Side-chain changes in a nanobody against a Kitasatospora YD repeat-containing protein

The target, possibly a single domain of this protein, has the sequence: MKSADTEFTGGPLDGRVLPVLLGMTHSVPKVYRVPVPAHGDTPATTLVYRRAKEYGPKGRYRWRYEYDPEG

The starting design is a 125-residue nanobody: QVQLVESGGGSVQAGGSLRLSCAASGNISSNFVMGWFRQGPGKEREGVASIISRSGKTYYTDSVKGRFTISQDNAKNTIYLQMNSLKPEDTAMYFCAGANFDYDDDGEETATQYWGRGTQVTVSS

Modelled complex:
């Protein structure tokens, strides 16, 4: 599958595990932007998540996304 | 900005077929990647099928292999999902997604991923 199930922390996607499309590197991108169009009284916005390491008990890590409210 | 417009959803009996379309418009990069995702009742969104525009290489989740076919029309920036031998467990909101990729000054990949509004597929037993 040309996507990776990736955990999102903070912001509107907090606690979600979502498929992230992969590009030519086949790796989770450093920055993940999700434009959200206007809906109802809510204006359009862009969510920004930044890749971070989550370390396990033996020092191995996996990528996760952490919310950046400033972009 | 990129807009994604899905169409082709509906209700069918088990064993039936549907064909979904997703047209992308706007600032489409040369390395744009598109795919189909779905979210069933009480479930998380999952990948269904994806296609690499440049190579035409396709990927499928195991539960749809042999039944679903993803294809593309690059001149129209459009992907399709032919869904055959539909089962009740295929019932879901089907989403088109697409991503532009860019690179920062250090050469690291960044992505902007767009989602369509979704199209409902309902399969009755």
């Amino acid at each position: 599958m040309k996507s990776a199930d990736t955990e999102f922390t903070g912001g509107p996607l907090d606690g979600r595990v979502l498929p992230v499309l992969l590009g030519m590197t086949h790796s989770v991108p450093k920055v993940y932007r999700v434009p959200v169009p206007a809906h109802g009284d809510t204006p359009a916005t862009t969510l920004v998540y930044r890749r971070a390491k989550e370390y396990g008990p033996k020092g191995r890590y996996r990528w996760r996304y952490e919310y950046d409210p400033e972009g | 900005q990129v807009q994604l417009v899905e169409s082709g959803g509906g209700s069918v009996q088990a064993g039936g077929s549907l064909r979904l379309s997703c047209a992308a418009s706007g600032n489409i990069s040369s390395n744009f990647v598109m795919g189909w995702f779905r979210q069933g009742p009480g479930k998380e969104r999952e990948g269904v099928a994806s296609i690499i525009s440049r190579s035409g290489k396709t990927y499928y989740t195991d539960s749809v292999k042999g039944r679903f076919t993803i294809s593309q029309d690059n001149a129209k920036n459009t992907i399709y999902l032919q869904m055959n031998s539909l089962k009740p467990e295929d019932t879901a909101m089907y989403f088109c997604a697409g991503a532009n990729f860019d690179y920062d000054d250090d050469g690291e990949e960044t992505a902007t991923q767009y989602w369509g509004r979704g199209t409902q597929v309902t399969v009755s037993s």

Numbering is sequential along each chain, with no antibody scheme. Nothing here has been tested at the bench, and all structures and binding outcomes are computed.

The binder's CDR3 lies along a target strand, with residues 109, 111 and 113 forming backbone hydrogen bonds to target Lys30, Val31 and Arg33. Binder Phe37, Ala99 and Phe101 gather around target Leu21, while CDR2 meets the target's N-terminus. Each variant is built on the reference, the best design so far, and its changes are kept only if it improves on it.

Three changes are made to the binder: Val33Pro/Gly98Arg/Tyr103Phe. The predicted outcome is essentially no change. Pro33 and Arg98 only graze target Leu21, as their predecessors do. Phe103 trades a faint contact with target Met24 for a firmer one with Thr25, with no net benefit to the set.

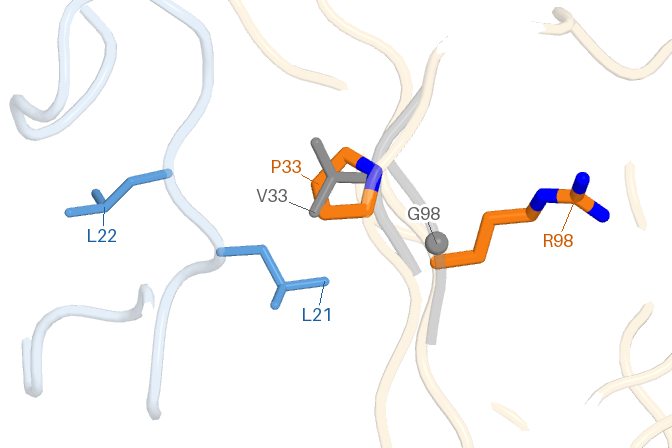
Val33Pro and Gly98Arg near target Leu21 and Leu22, with old side chains gray, new ones orange and target residues blue. Throughout, dashed lines are the polar contacts of just the one model drawn; the text counts only contacts that most of the models share.

Thr110Ile is evaluated, and the predicted effect on binding is favorable. Threonine touches target Val31, whereas isoleucine also reaches Arg33. Replacing a hydroxyl with a larger hydrocarbon group plausibly covers more of this strand while keeping the beta-branching that suits an extended backbone. This becomes the reference.

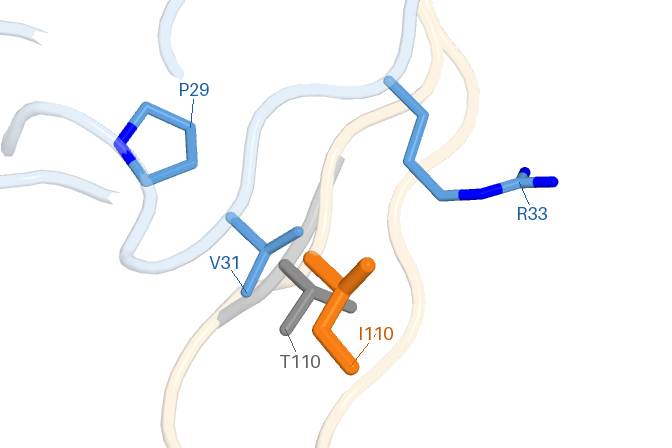
Thr110Ile with target Pro29, Val31 and Arg33.

The Ser50Met/Gly98Val/Glu109Gln variant looks like a weaker binder than the reference in the model. Met50 extends from target Met1 to Lys2, Ser3 and Leu21, and Val98 stays peripheral. Gln109 keeps the bond to the target's Thr25 side chain but loses those to the Met24 and Thr25 backbone. A carboxylate accepts backbone NH groups well, so this is a plausible cost, though it is not isolated.

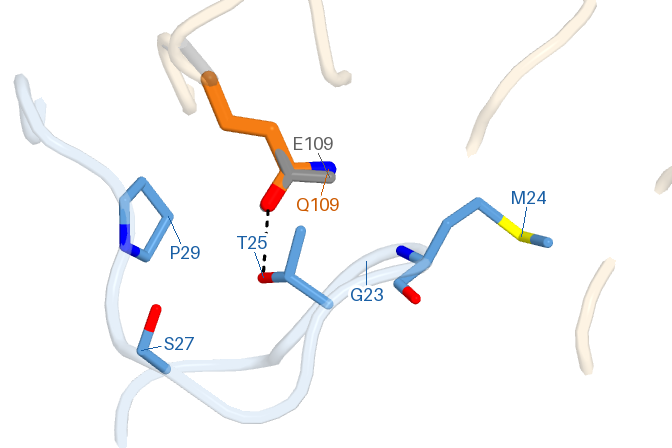
Glu109Gln beside the target loop at Gly23, Met24, Thr25, Ser27 and Pro29.

Next comes Arg54Ser, with no change in predicted binding. Neither side chain at this CDR2 position holds a steady contact with the target, which probably explains why the charge is dispensable. The reference stays.

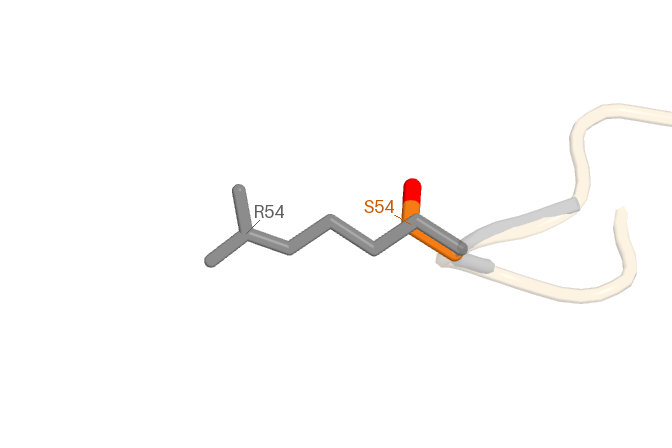
Arg54Ser, with no target residue near enough to draw.

For Tyr59Trp/Gly98Tyr/Glu109Ser, the computed call is strongly unfavorable. Trp59 adds target Met1 to the existing Lys2 contact, and Tyr98 merely brushes Leu21. Ser109 loses every contact with target Gly23, Met24, Thr25 and Pro29, retaining only backbone pairing with Lys30. Serine seems too short to reach the loop, although the other changes may share the blame.

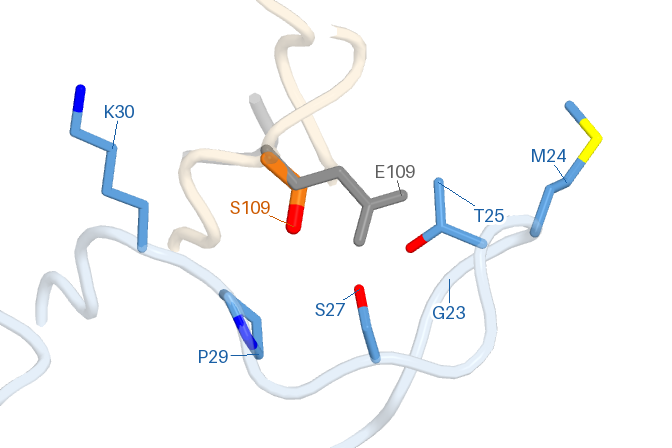
Glu109Ser with target Gly23, Met24, Thr25, Ser27, Pro29 and Lys30.

The Ser50Met/Tyr59Lys/Tyr103Thr variant is predicted to bind less well than the reference. Met50 again spreads to target Lys2 and Leu21, Lys59 shifts from Lys2 to Met1, and Thr103 gives up the faint Met24 contact. Exchanging an aromatic ring for a positive charge near the target's own lysine and amino terminus could be costly, but the three effects cannot be separated.

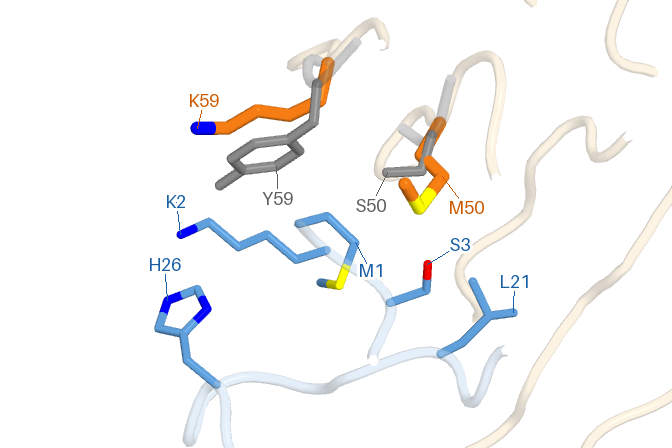
Ser50Met and Tyr59Lys near target Met1, Lys2, Ser3, Leu21 and His26.

The binder next receives Arg54Ser/Ala111Val/Tyr114Phe, and the predicted outcome is an improvement. Val111 keeps alanine's backbone bonds and its contact with target Pro29, and adds Tyr32. Phe114 rests on target Pro35 just as tyrosine does. Since Arg54Ser alone is neutral, the gain probably lies in CDR3, perhaps in valine's fuller fit, though neither change there is tested alone. All three enter the reference.

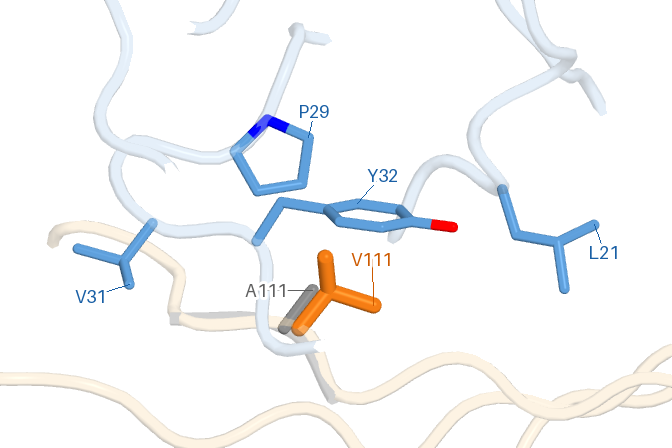
Ala111Val among target Leu21, Pro29, Val31 and Tyr32.

Gly35Leu is evaluated, and the model's call is unfavorable. Leucine gives this CDR1 position a new contact with target Leu21, but binder Ala99 loses its own, while Phe37 and Ser50 lose target Ser3 and Met1. The added bulk appears to displace its neighbors.

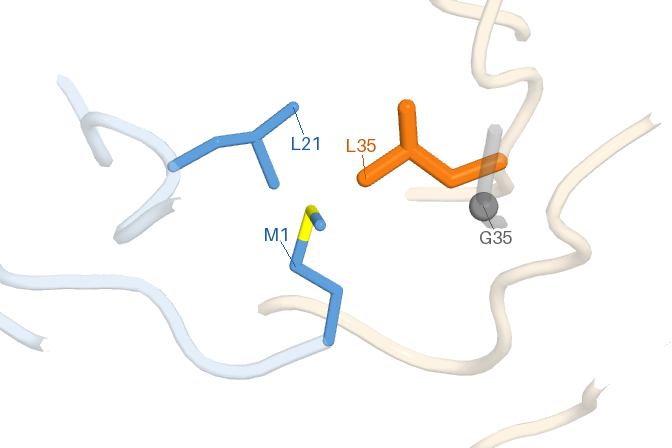
Gly35Leu next to target Met1 and Leu21.

The Ala99Pro variant looks like a far weaker binder in the prediction. Proline still touches target Leu21, yet Phe37 and Ser50 lose contacts at the target's N-terminus, and Glu109 loses its bond to the Thr25 backbone. With its constrained ring and no backbone NH, proline may distort the base of CDR3.

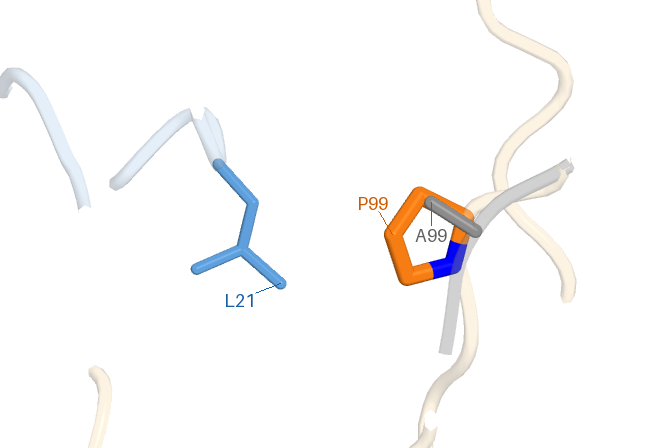
Ala99Pro against target Leu21.

With Glu109Gln/Ile110Leu/Gln113Thr, predicted binding declines. Gln109 exchanges its bonds to the target's Met24 and Thr25 backbone for one to Leu22, and Leu110 keeps Val31 but misses Arg33. The shorter Thr113 stays against target Tyr32 while losing Val20 and the backbone bonds to Pro19 and Leu21. Each change gives something up, so none can be singled out.

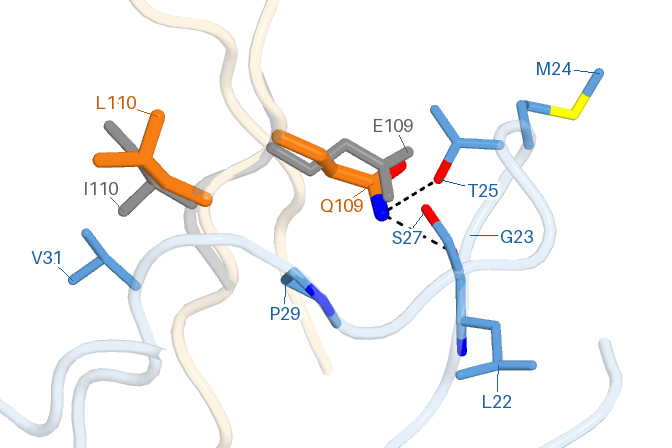
Glu109Gln and Ile110Leu with target Leu22, Gly23, Met24, Thr25, Ser27, Pro29 and Val31.

For Asp102Glu, the computed call is neutral. The longer side chain turns a marginal contact with target Arg33 into a salt bridge. Solvation and the cost of ordering flexible side chains may cancel the attraction.

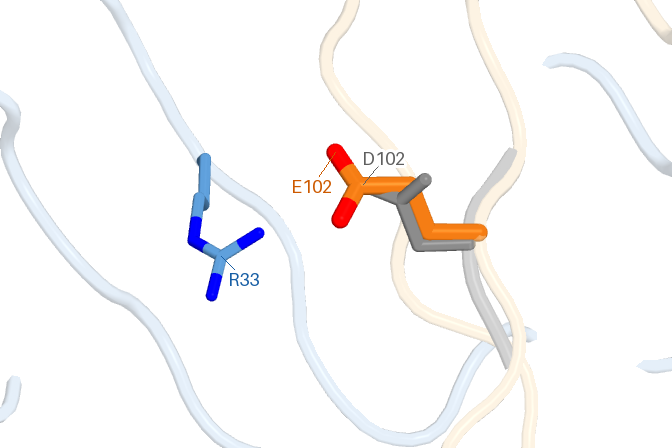
Asp102Glu and target Arg33.

The Val111Tyr variant is predicted to bind far worse than the reference. Valine sits against target Pro29 and Tyr32 in the middle of the paired strand. With tyrosine, the model finds no reliable placement for the binder, so new contacts cannot be read. The ring is probably too large for the space.

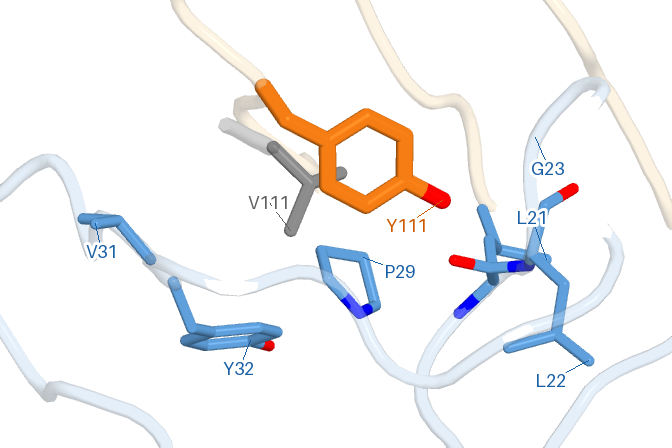
Val111Tyr laid onto the earlier design's pose, among target Leu21, Leu22, Gly23, Pro29, Val31 and Tyr32.

Three CDR3 changes follow, Ala97Val/Gly98Asp/Asp104Glu, and the predicted outcome is a decline. Val97 remains at the fringe of target Leu21, Asp98 has no steady contact, and Glu104 gains a salt bridge with Lys30. Binder Ser50 loses target Met1. These contacts explain little, though bulk or charge at the base of CDR3 may disturb the loop.

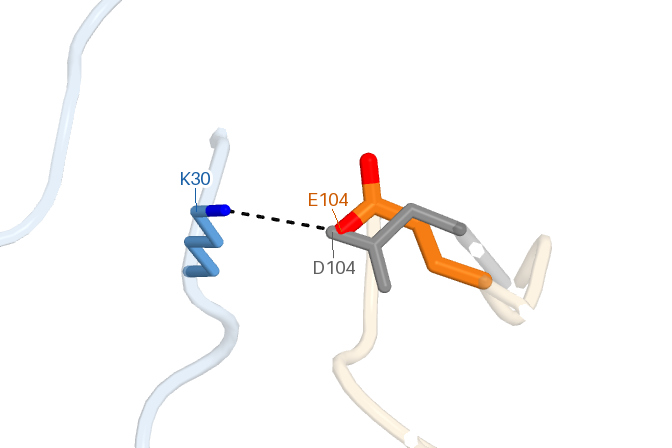
Asp104Glu and target Lys30.

Asp104Asn is evaluated, and its predicted effect is neutral. A faint contact with target Lys30 gives way to an equally faint one with Val31, suggesting that this charge matters little. The salt bridge from binder Glu108 to target Arg51 also disappears without a net penalty.

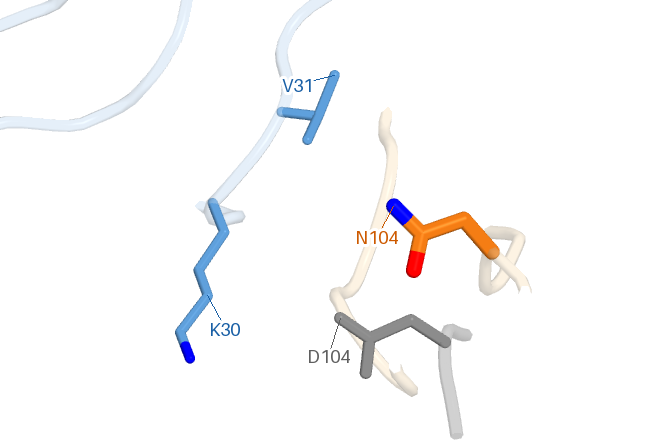
Asp104Asn near target Lys30 and Val31.

In the model, the Ser50Tyr variant looks neither stronger nor weaker than the reference. Tyrosine touches target Met1, as serine does, so the ring fits but finds no new partner. Elsewhere, binder Gln113 gains a hydrogen bond to target Tyr32 and Trp115 reaches Leu21, while contacts with Pro19 and Arg33 are lost.

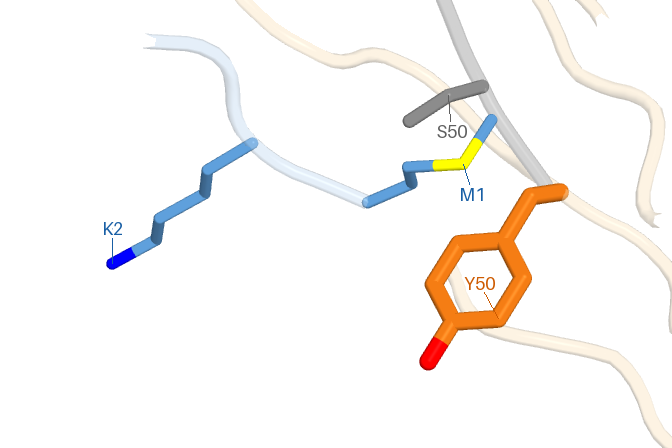
Ser50Tyr beside target Met1 and Lys2.

A change is made in CDR1: Val33Ile. The predicted outcome is an improvement. Valine only skims target Leu21, while the longer isoleucine settles against Met1. The Gln113 and Trp115 gains recur, but they also accompany the neutral Ser50Tyr, making the hydrophobic contact with Met1 the likelier explanation. This becomes the reference.

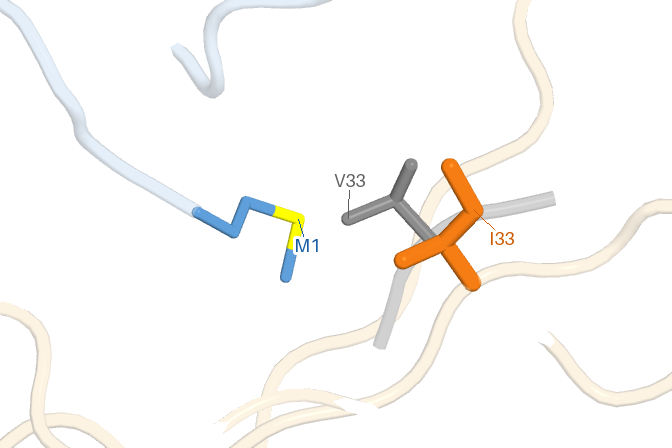
Val33Ile and target Met1.

For Ile110Val, the computed call is unfavorable. Valine still touches target Val31 and Arg33, so the direct contacts do not explain the decline, although one carbon fewer may mean less buried surface. Binder Ala99 also loses target Leu21, and Glu108 switches its salt bridge from Arg51 to Lys30.

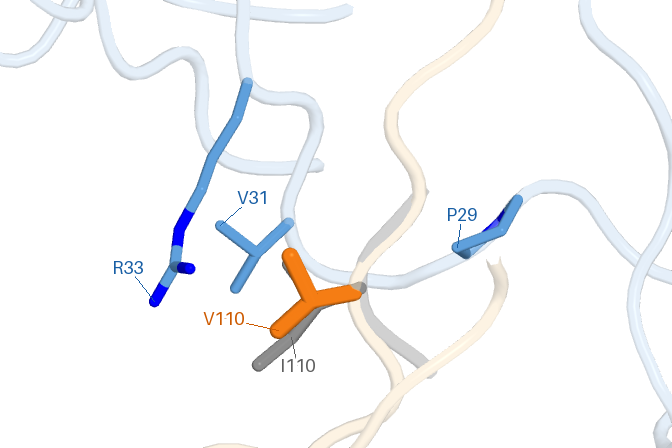
Ile110Val with target Pro29, Val31 and Arg33.

The best design carries Val33Ile/Arg54Ser/Thr110Ile/Ala111Val/Tyr114Phe. It is predicted to bind far better than the starting design, with a confidently modelled interface. Its sequence is: QVQLVESGGGSVQAGGSLRLSCAASGNISSNFIMGWFRQGPGKEREGVASIISSSGKTYYTDSVKGRFTISQDNAKNTIYLQMNSLKPEDTAMYFCAGANFDYDDDGEEIVTQFWGRGTQVTVSS

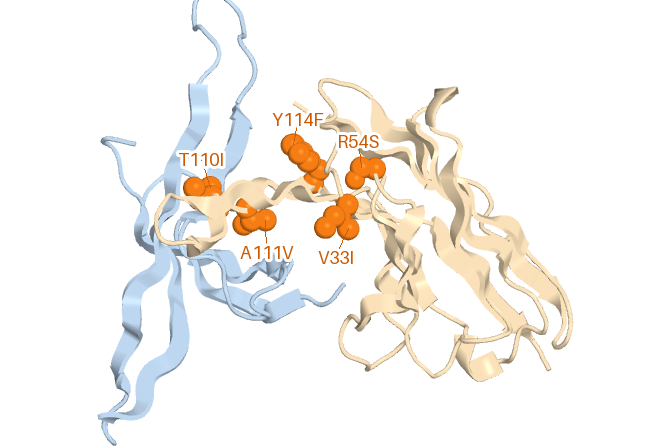
The final complex, with the target pale blue, the binder pale orange and side chains that differ from the start as orange spheres.

The predictions favor a binder whose CDR3 pairs with the target strand around Val31 and Arg33 and covers it with closely sized hydrophobic side chains. Isoleucine at binder position 110 beats both threonine and valine, while valine at 111 fits against target Pro29 and Tyr32. Ile33 reaches target Met1, an aromatic ring at 114 covers Pro35, and Phe37, Ala99, Phe101 and Trp115 surround Leu21.

The polar side chains to preserve are binder Glu109, which holds the target's Met24–Thr25 loop, and Gln113, which reaches the Pro19 and Leu21 backbone. Every variant replacing either does worse in the model, though always alongside other changes. The predictions argue against a large ring at 111, proline at 99 and bulk at 35, and they show no reward for added salt bridges to target Arg33 or Lys30.